# Antibody Fv edits at the surface of a cellulose binding domain

A tryptophan, with its broad aromatic face, is the most distinctive residue of this site on a cellulose binding domain-containing protein from Actinomycetes. A second tryptophan and mostly polar neighbours surround it. The binder is an antibody Fv, with heavy (HC) and light (LC) chains each numbered sequentially.

Target: MTGACSATIETTNSWPGGFQSNVTVRAGGSAVNGWTVKWTWPSGQTISSLWNGTQSVSGSSVTVRNADYNGSIAAGGSTMFGFTANGIAATPTATCTTP

Starting design: VH: EVQLVESGGGLIQPGGSLRLSCVVSGFTISDSFISWIRQAPGKGLEWVSVINYKGKTRYADSVKGRFTISRDSSQNTLYLQMNSLRAEDTAVYYCARLAPRGDAWGQGTLVTVSS VL: DIQMTQSPSPLSASVGDRVTITCQASQDVYQVLNWYQQKPGKAPKLLIHDAKKLQAGVPSRFSGSGSGTDFTFTISSLQPEDIATYYCQQNLRYPYTFGGGTKVEIK

In silico complex, binder last:
């Protein structure tokens, strides 16, 4: 990890037609003060509920920005957000950027 | 309709082993997370273990190392292998799909661990 | 682990009464909180998910509210068939944990 942050999507529950995921947001070698995570859904998934972040959606592209309480991450530390979604569970590659 | 039917409960001595089965109909178990939950007589509910659609497992600390969750996708059956049983493992054991849509539980099978 | 503390337990009320059960999480669980009903000799039945969303077929006298660490489950007008033990449950992270239960009785 050489960038400011990274994000990893993990499926934590699934059922026919839906699933739940946690996303771990990690700071690299430097502290983070604000983060944005983006990914693209491969098969038409839609988020039904999300916590610990603010989402915006354009087609299959999802952007999640930190909440007002979890944008600061110490160097080497992490925070998380999570969601439920409709569709078949997927763990697309997510990107993380900072301001 | 969705049905989950547990079996394999019974009386066993401390230190013994027992294997529970949960036969599922109405959905394919390899497409979902399926859990075991237990309830000691007169007590509350305790989550025990889960297996996901990729075969990854998780366990409550109280059973880790002693219990193994598994499945047979061809028979649509979930298992819980319980080794080194203790008196505190005495409970009704439920298999369940814990989901906001289509939450489903079996009726449970009683395991009694007693000398 | 996230501990879930319910109160009261037990609870006695008359038919037609408003019944309120509270649940407190030891850590923030946001809205990721379920309520289950368990009648004697039966498996638990999910009534409410995401703190306040009723399951299909659940009577409207049941409701839930709250977020974060403090949650409330309400039966607006208690009916004889509502005699059961009620459990809150967080499903934010493993291990999933349940409250100790609230046994509701008719007096």

All structures, and the effect of every edit, come from computational prediction rather than measurement. Each candidate carries one edit and is compared with the baseline, the best design so far. Residues without HC or LC belong to the target.

## The HC loops around S14 and W15

The first candidate, HC S32Y, enlarges a CDR-H1 serine that grazes S14, W15 and P16. The modelled interaction gets weaker. The tyrosine packs on W15 and P16, but the backbone hydrogen bonds from HC D31 and HC F33 to S14 disappear, suggesting that the ring displaces the loop.

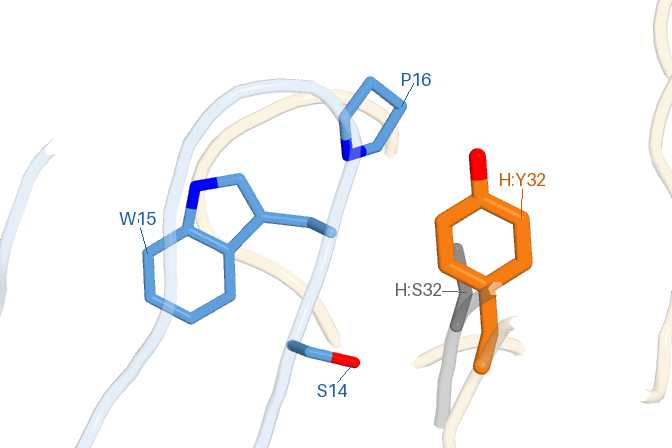
HC S32Y beside S14, W15 and P16, with the old side chain gray, the new one orange and target residues blue. Only one of the repeated predictions is pictured each time, with dashes for its possible hydrogen bonds; the text follows the consensus of the predictions, so the two can differ.

HC R101W replaces a CDR-H3 arginine in light contact with W15 and N86. This weakens the modelled interaction. The new ring lies against W15, but may suit the polar N86 less well than a flexible hydrogen-bond donor does.

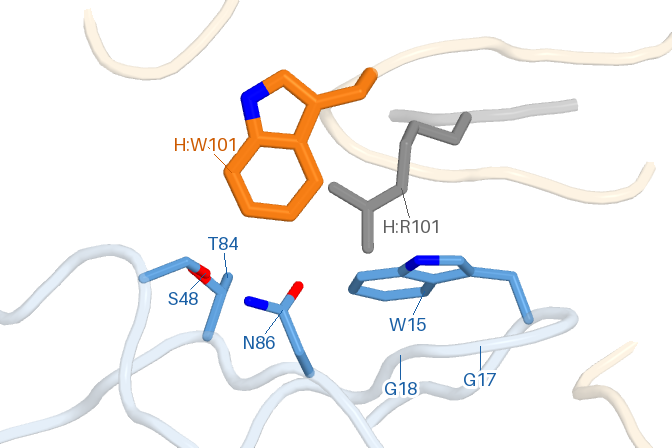
HC R101W with W15, G17, G18, S48, T84 and N86.

HC F33L alters a CDR-H1 residue that lies along T11 through S14 and pairs its backbone with that of S14. The modelled interaction becomes far weaker, and the Fv cannot be placed reliably. Leucine probably lacks the flat surface needed to cover this strand.

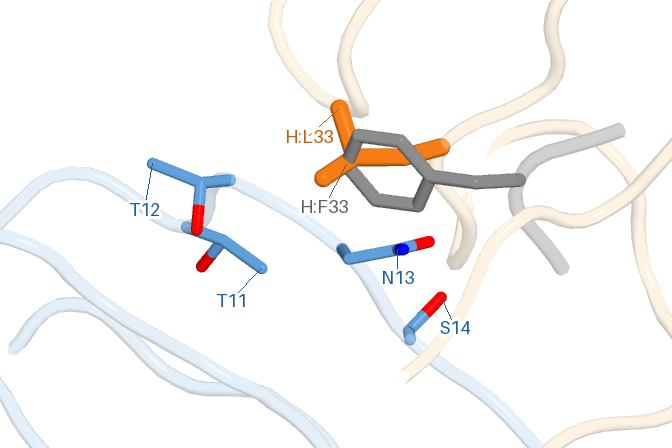
HC F33L with T11, T12, N13 and S14.

## CDR-L3 beside W51

In LC L92F, an aromatic ring replaces a leucine resting on W51. A weaker modelled interaction results. The phenylalanine packs on M80 instead and hydrogen-bonds to N22 through its backbone, apparently a poor trade for the tryptophan.

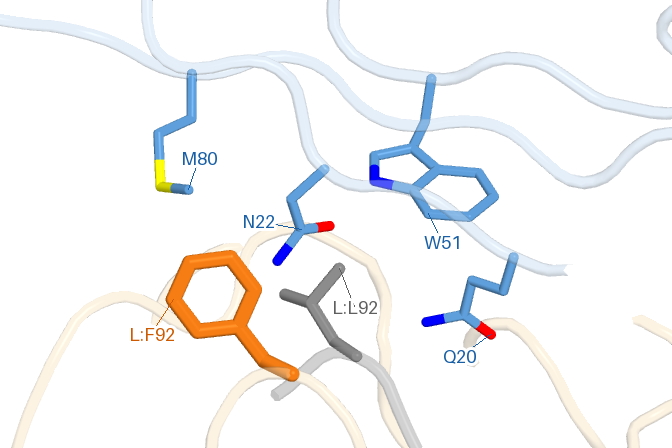
LC L92F with Q20, N22, W51 and M80.

## CDR-H3 against W15

HC P100V exchanges a proline packed on W15 for valine. The modelled interaction weakens. Valine still meets W15, so the contacts offer no explanation; proline's rigidity may help shape the loop.

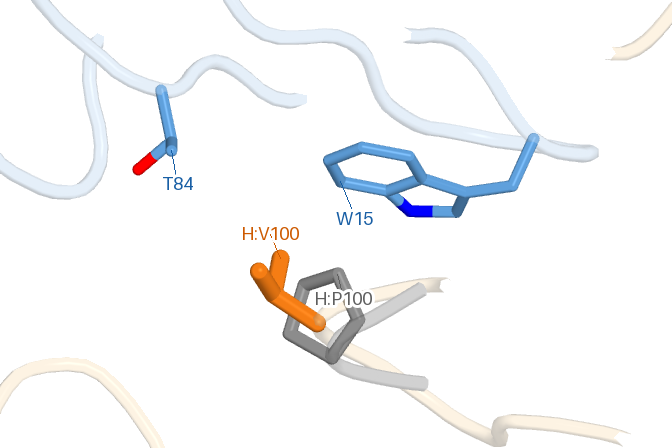
HC P100V with W15 and T84.

Next door, HC A99G removes a methyl group that also sits against W15. The candidate's modelled interaction is weaker. Glycine only brushes N13 and W15, and probably leaves a gap while loosening the loop.

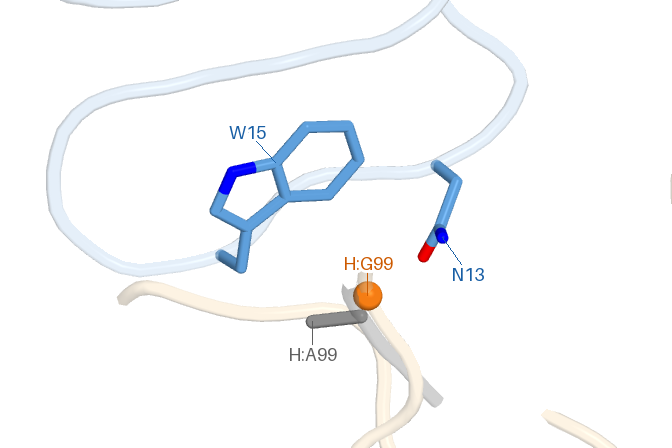
HC A99G with N13 and W15.

HC A99W puts the largest side chain in place of that same alanine on W15. The modelled interaction gets much weaker, with no dependable arrangement of the complex. There is likely too little room for an indole.

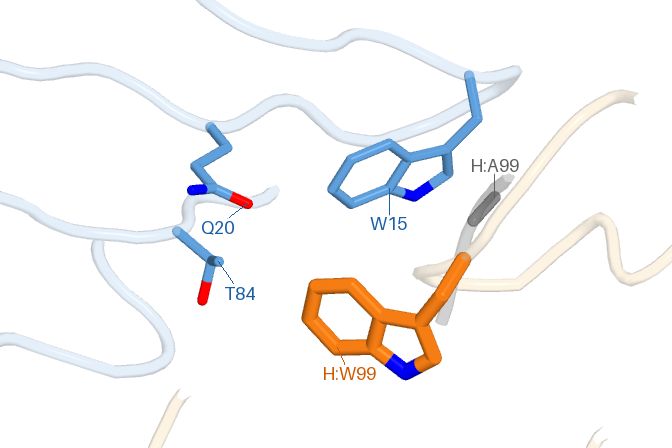
HC A99W, laid onto the baseline's pose, with W15, Q20 and T84.

## CDR-L2 near S49

LC D50N neutralizes an aspartate that makes marginal contact with S49. The modelled interaction comes out weaker. The asparagine packs on W51, and distant HC F27 now meets P16. The Fv may have shifted, although these gains do not explain the decline.

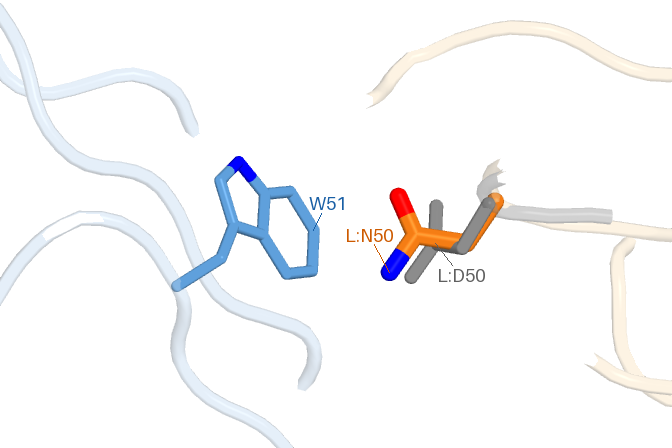
LC D50N with W51, the old binder laid onto the new pose.

## The HC loops along the T11–W15 strand

HC Y53V shortens a CDR-H2 tyrosine that hydrogen-bonds to T11 and packs on T11, S14 and A89. The modelled interaction gets stronger, and this candidate becomes the baseline. Valine only skims S14, and the backbone bond from HC D31 to S14 is lost as well. The lost contacts cannot account for the gain; perhaps the bulky ring keeps the rest of the Fv from settling.

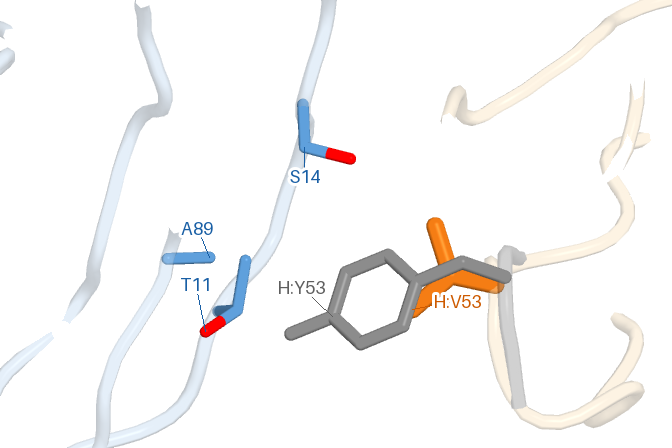
HC Y53V with T11, S14 and A89.

HC A99P revisits the alanine packed on W15. The modelled interaction is far weaker, and no trustworthy complex emerges. Proline removes a backbone NH and restricts the loop's geometry. Taken with glycine and tryptophan, this suggests that the position needs both a small side chain and an ordinary backbone.

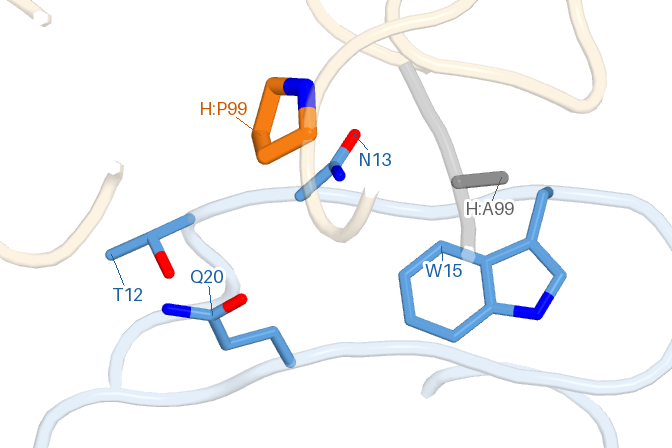
HC A99P, laid onto the baseline's pose, with T12, N13, W15 and Q20.

## The LC loops from W51 to N13

LC Y30F removes the hydroxyl from a CDR-L1 tyrosine that packs on W51 and N52 and hydrogen-bonds to N52. This strengthens the modelled interaction, and the edit joins HC Y53V in the baseline. The ring keeps its packing, while the bond to N52 goes, as does packing of LC Y94 on T12. The hydroxyl's bond may not repay the cost of shedding water.

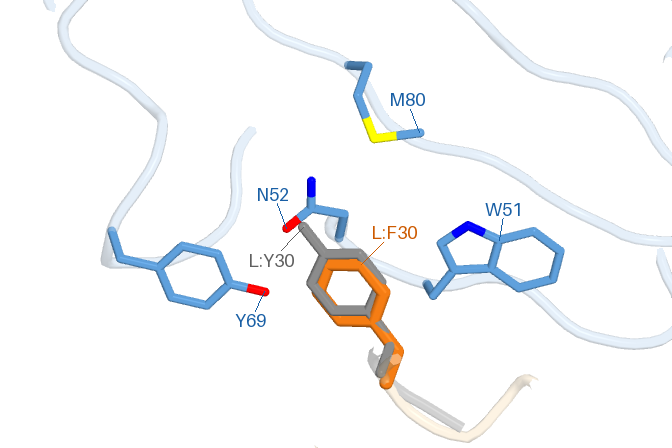
LC Y30F with W51, N52, Y69 and M80.

LC Y96S shrinks a CDR-L3 tyrosine that only just reaches T12 and N13. The modelled interaction weakens sharply. Serine makes no consistent target contact, and hydrogen bonds that the baseline has by now are lost: LC Q31 to the L50 backbone, LC D50 to S49, and LC N91 to Q20. The tyrosine therefore seems to brace the surrounding loops.

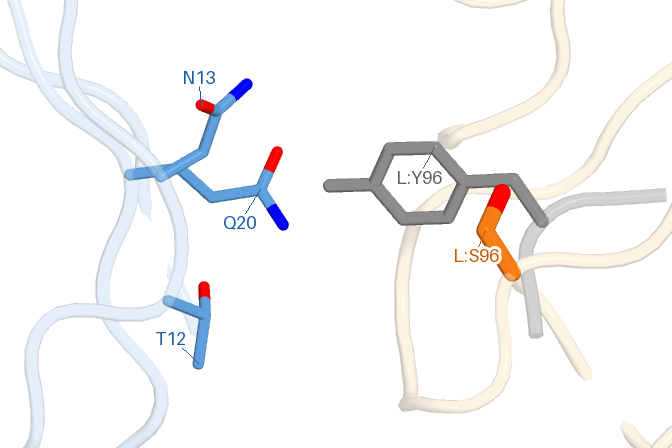
LC Y96S with T12, N13 and Q20.

## CDR-H1 over S14

HC F33W enlarges the ring that covers T11 through S14, at the residue whose backbone pairs with S14. The modelled interaction gets weaker. Tryptophan retains all of this and adds a hydrogen bond to S14, so the contacts leave the result unexplained. With leucine faring much worse, the strand seems to prefer a flat ring of phenylalanine's size.

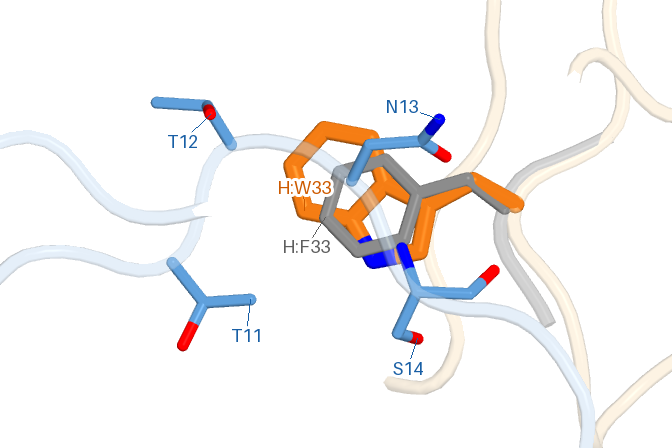
HC F33W with T11, T12, N13 and S14.

## The LC pocket around W51

LC V32L lengthens a CDR-L1 valine packed on W51. The result is a weaker modelled interaction. Leucine keeps that contact, but LC Q31 loses both its packing on W51 and its bond to the L50 backbone, and LC D50 no longer bonds to S49. The extra length plausibly pushes these neighbours away.

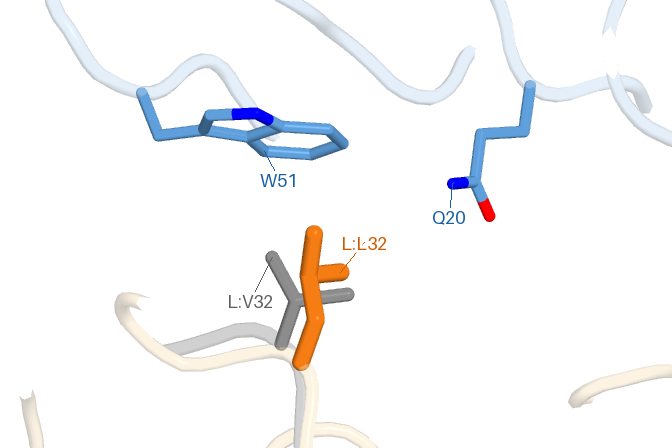
LC V32L with Q20 and W51.

LC L92W returns to the CDR-L3 leucine on W51. Here the modelled interaction weakens. The indole spreads over N22, W51, M80, F81 and G82, and LC R93 reaches M80, but LC Q31 loses its bond to the L50 backbone. Both aromatics tried here extend toward M80, and both probably disturb the fit around W51.

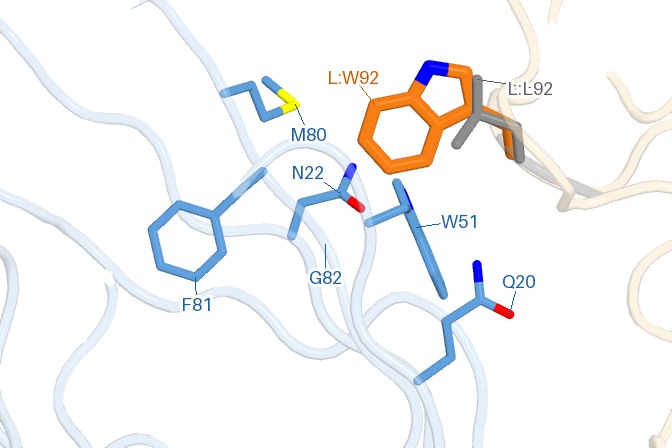
LC L92W with Q20, N22, W51, M80, F81 and G82.

## The whole interface

The best design carries HC Y53V and LC Y30F. Its modelled interaction is far stronger than that of the starting design, and its interface is predicted with confidence.

Final design: VH: EVQLVESGGGLIQPGGSLRLSCVVSGFTISDSFISWIRQAPGKGLEWVSVINVKGKTRYADSVKGRFTISRDSSQNTLYLQMNSLRAEDTAVYYCARLAPRGDAWGQGTLVTVSS VL: DIQMTQSPSPLSASVGDRVTITCQASQDVFQVLNWYQQKPGKAPKLLIHDAKKLQAGVPSRFSGSGSGTDFTFTISSLQPEDIATYYCQQNLRYPYTFGGGTKVEIK

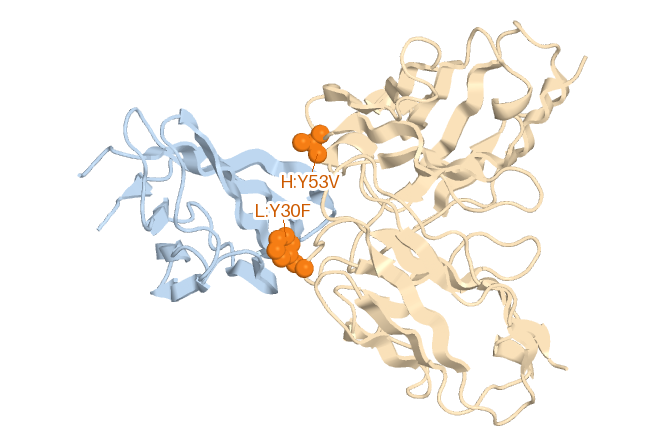
The final complex, with the target pale blue, the binder pale orange and side chains that differ from the start as orange spheres.

The predictions favor a close fit around both target tryptophans. W15 is best met by the small HC A99 and the rigid HC P100. W51 suits a plain aromatic ring at LC 30 and moderate aliphatic side chains at LC V32 and LC L92. The T11–S14 strand favors phenylalanine at HC 33, with the smaller valine at HC 53 and tyrosine at LC 96 as a likely support.

Polar contacts complete the modelled interface: HC R101 with N86, LC Q31 with S49 and the L50 backbone, and LC D50 with S49. The salt bridge from HC R58 to E10 and the bonds from HC L98 to N13 and LC N91 to Q20 are also present, though no edit at those positions tests them.

The predictions disfavor added bulk beside either tryptophan, glycine or proline at HC 99, and removal of the ring at HC 33 or LC 96. They also caution against judging an edit by its new contacts alone, since these can come at the expense of hydrogen bonds elsewhere.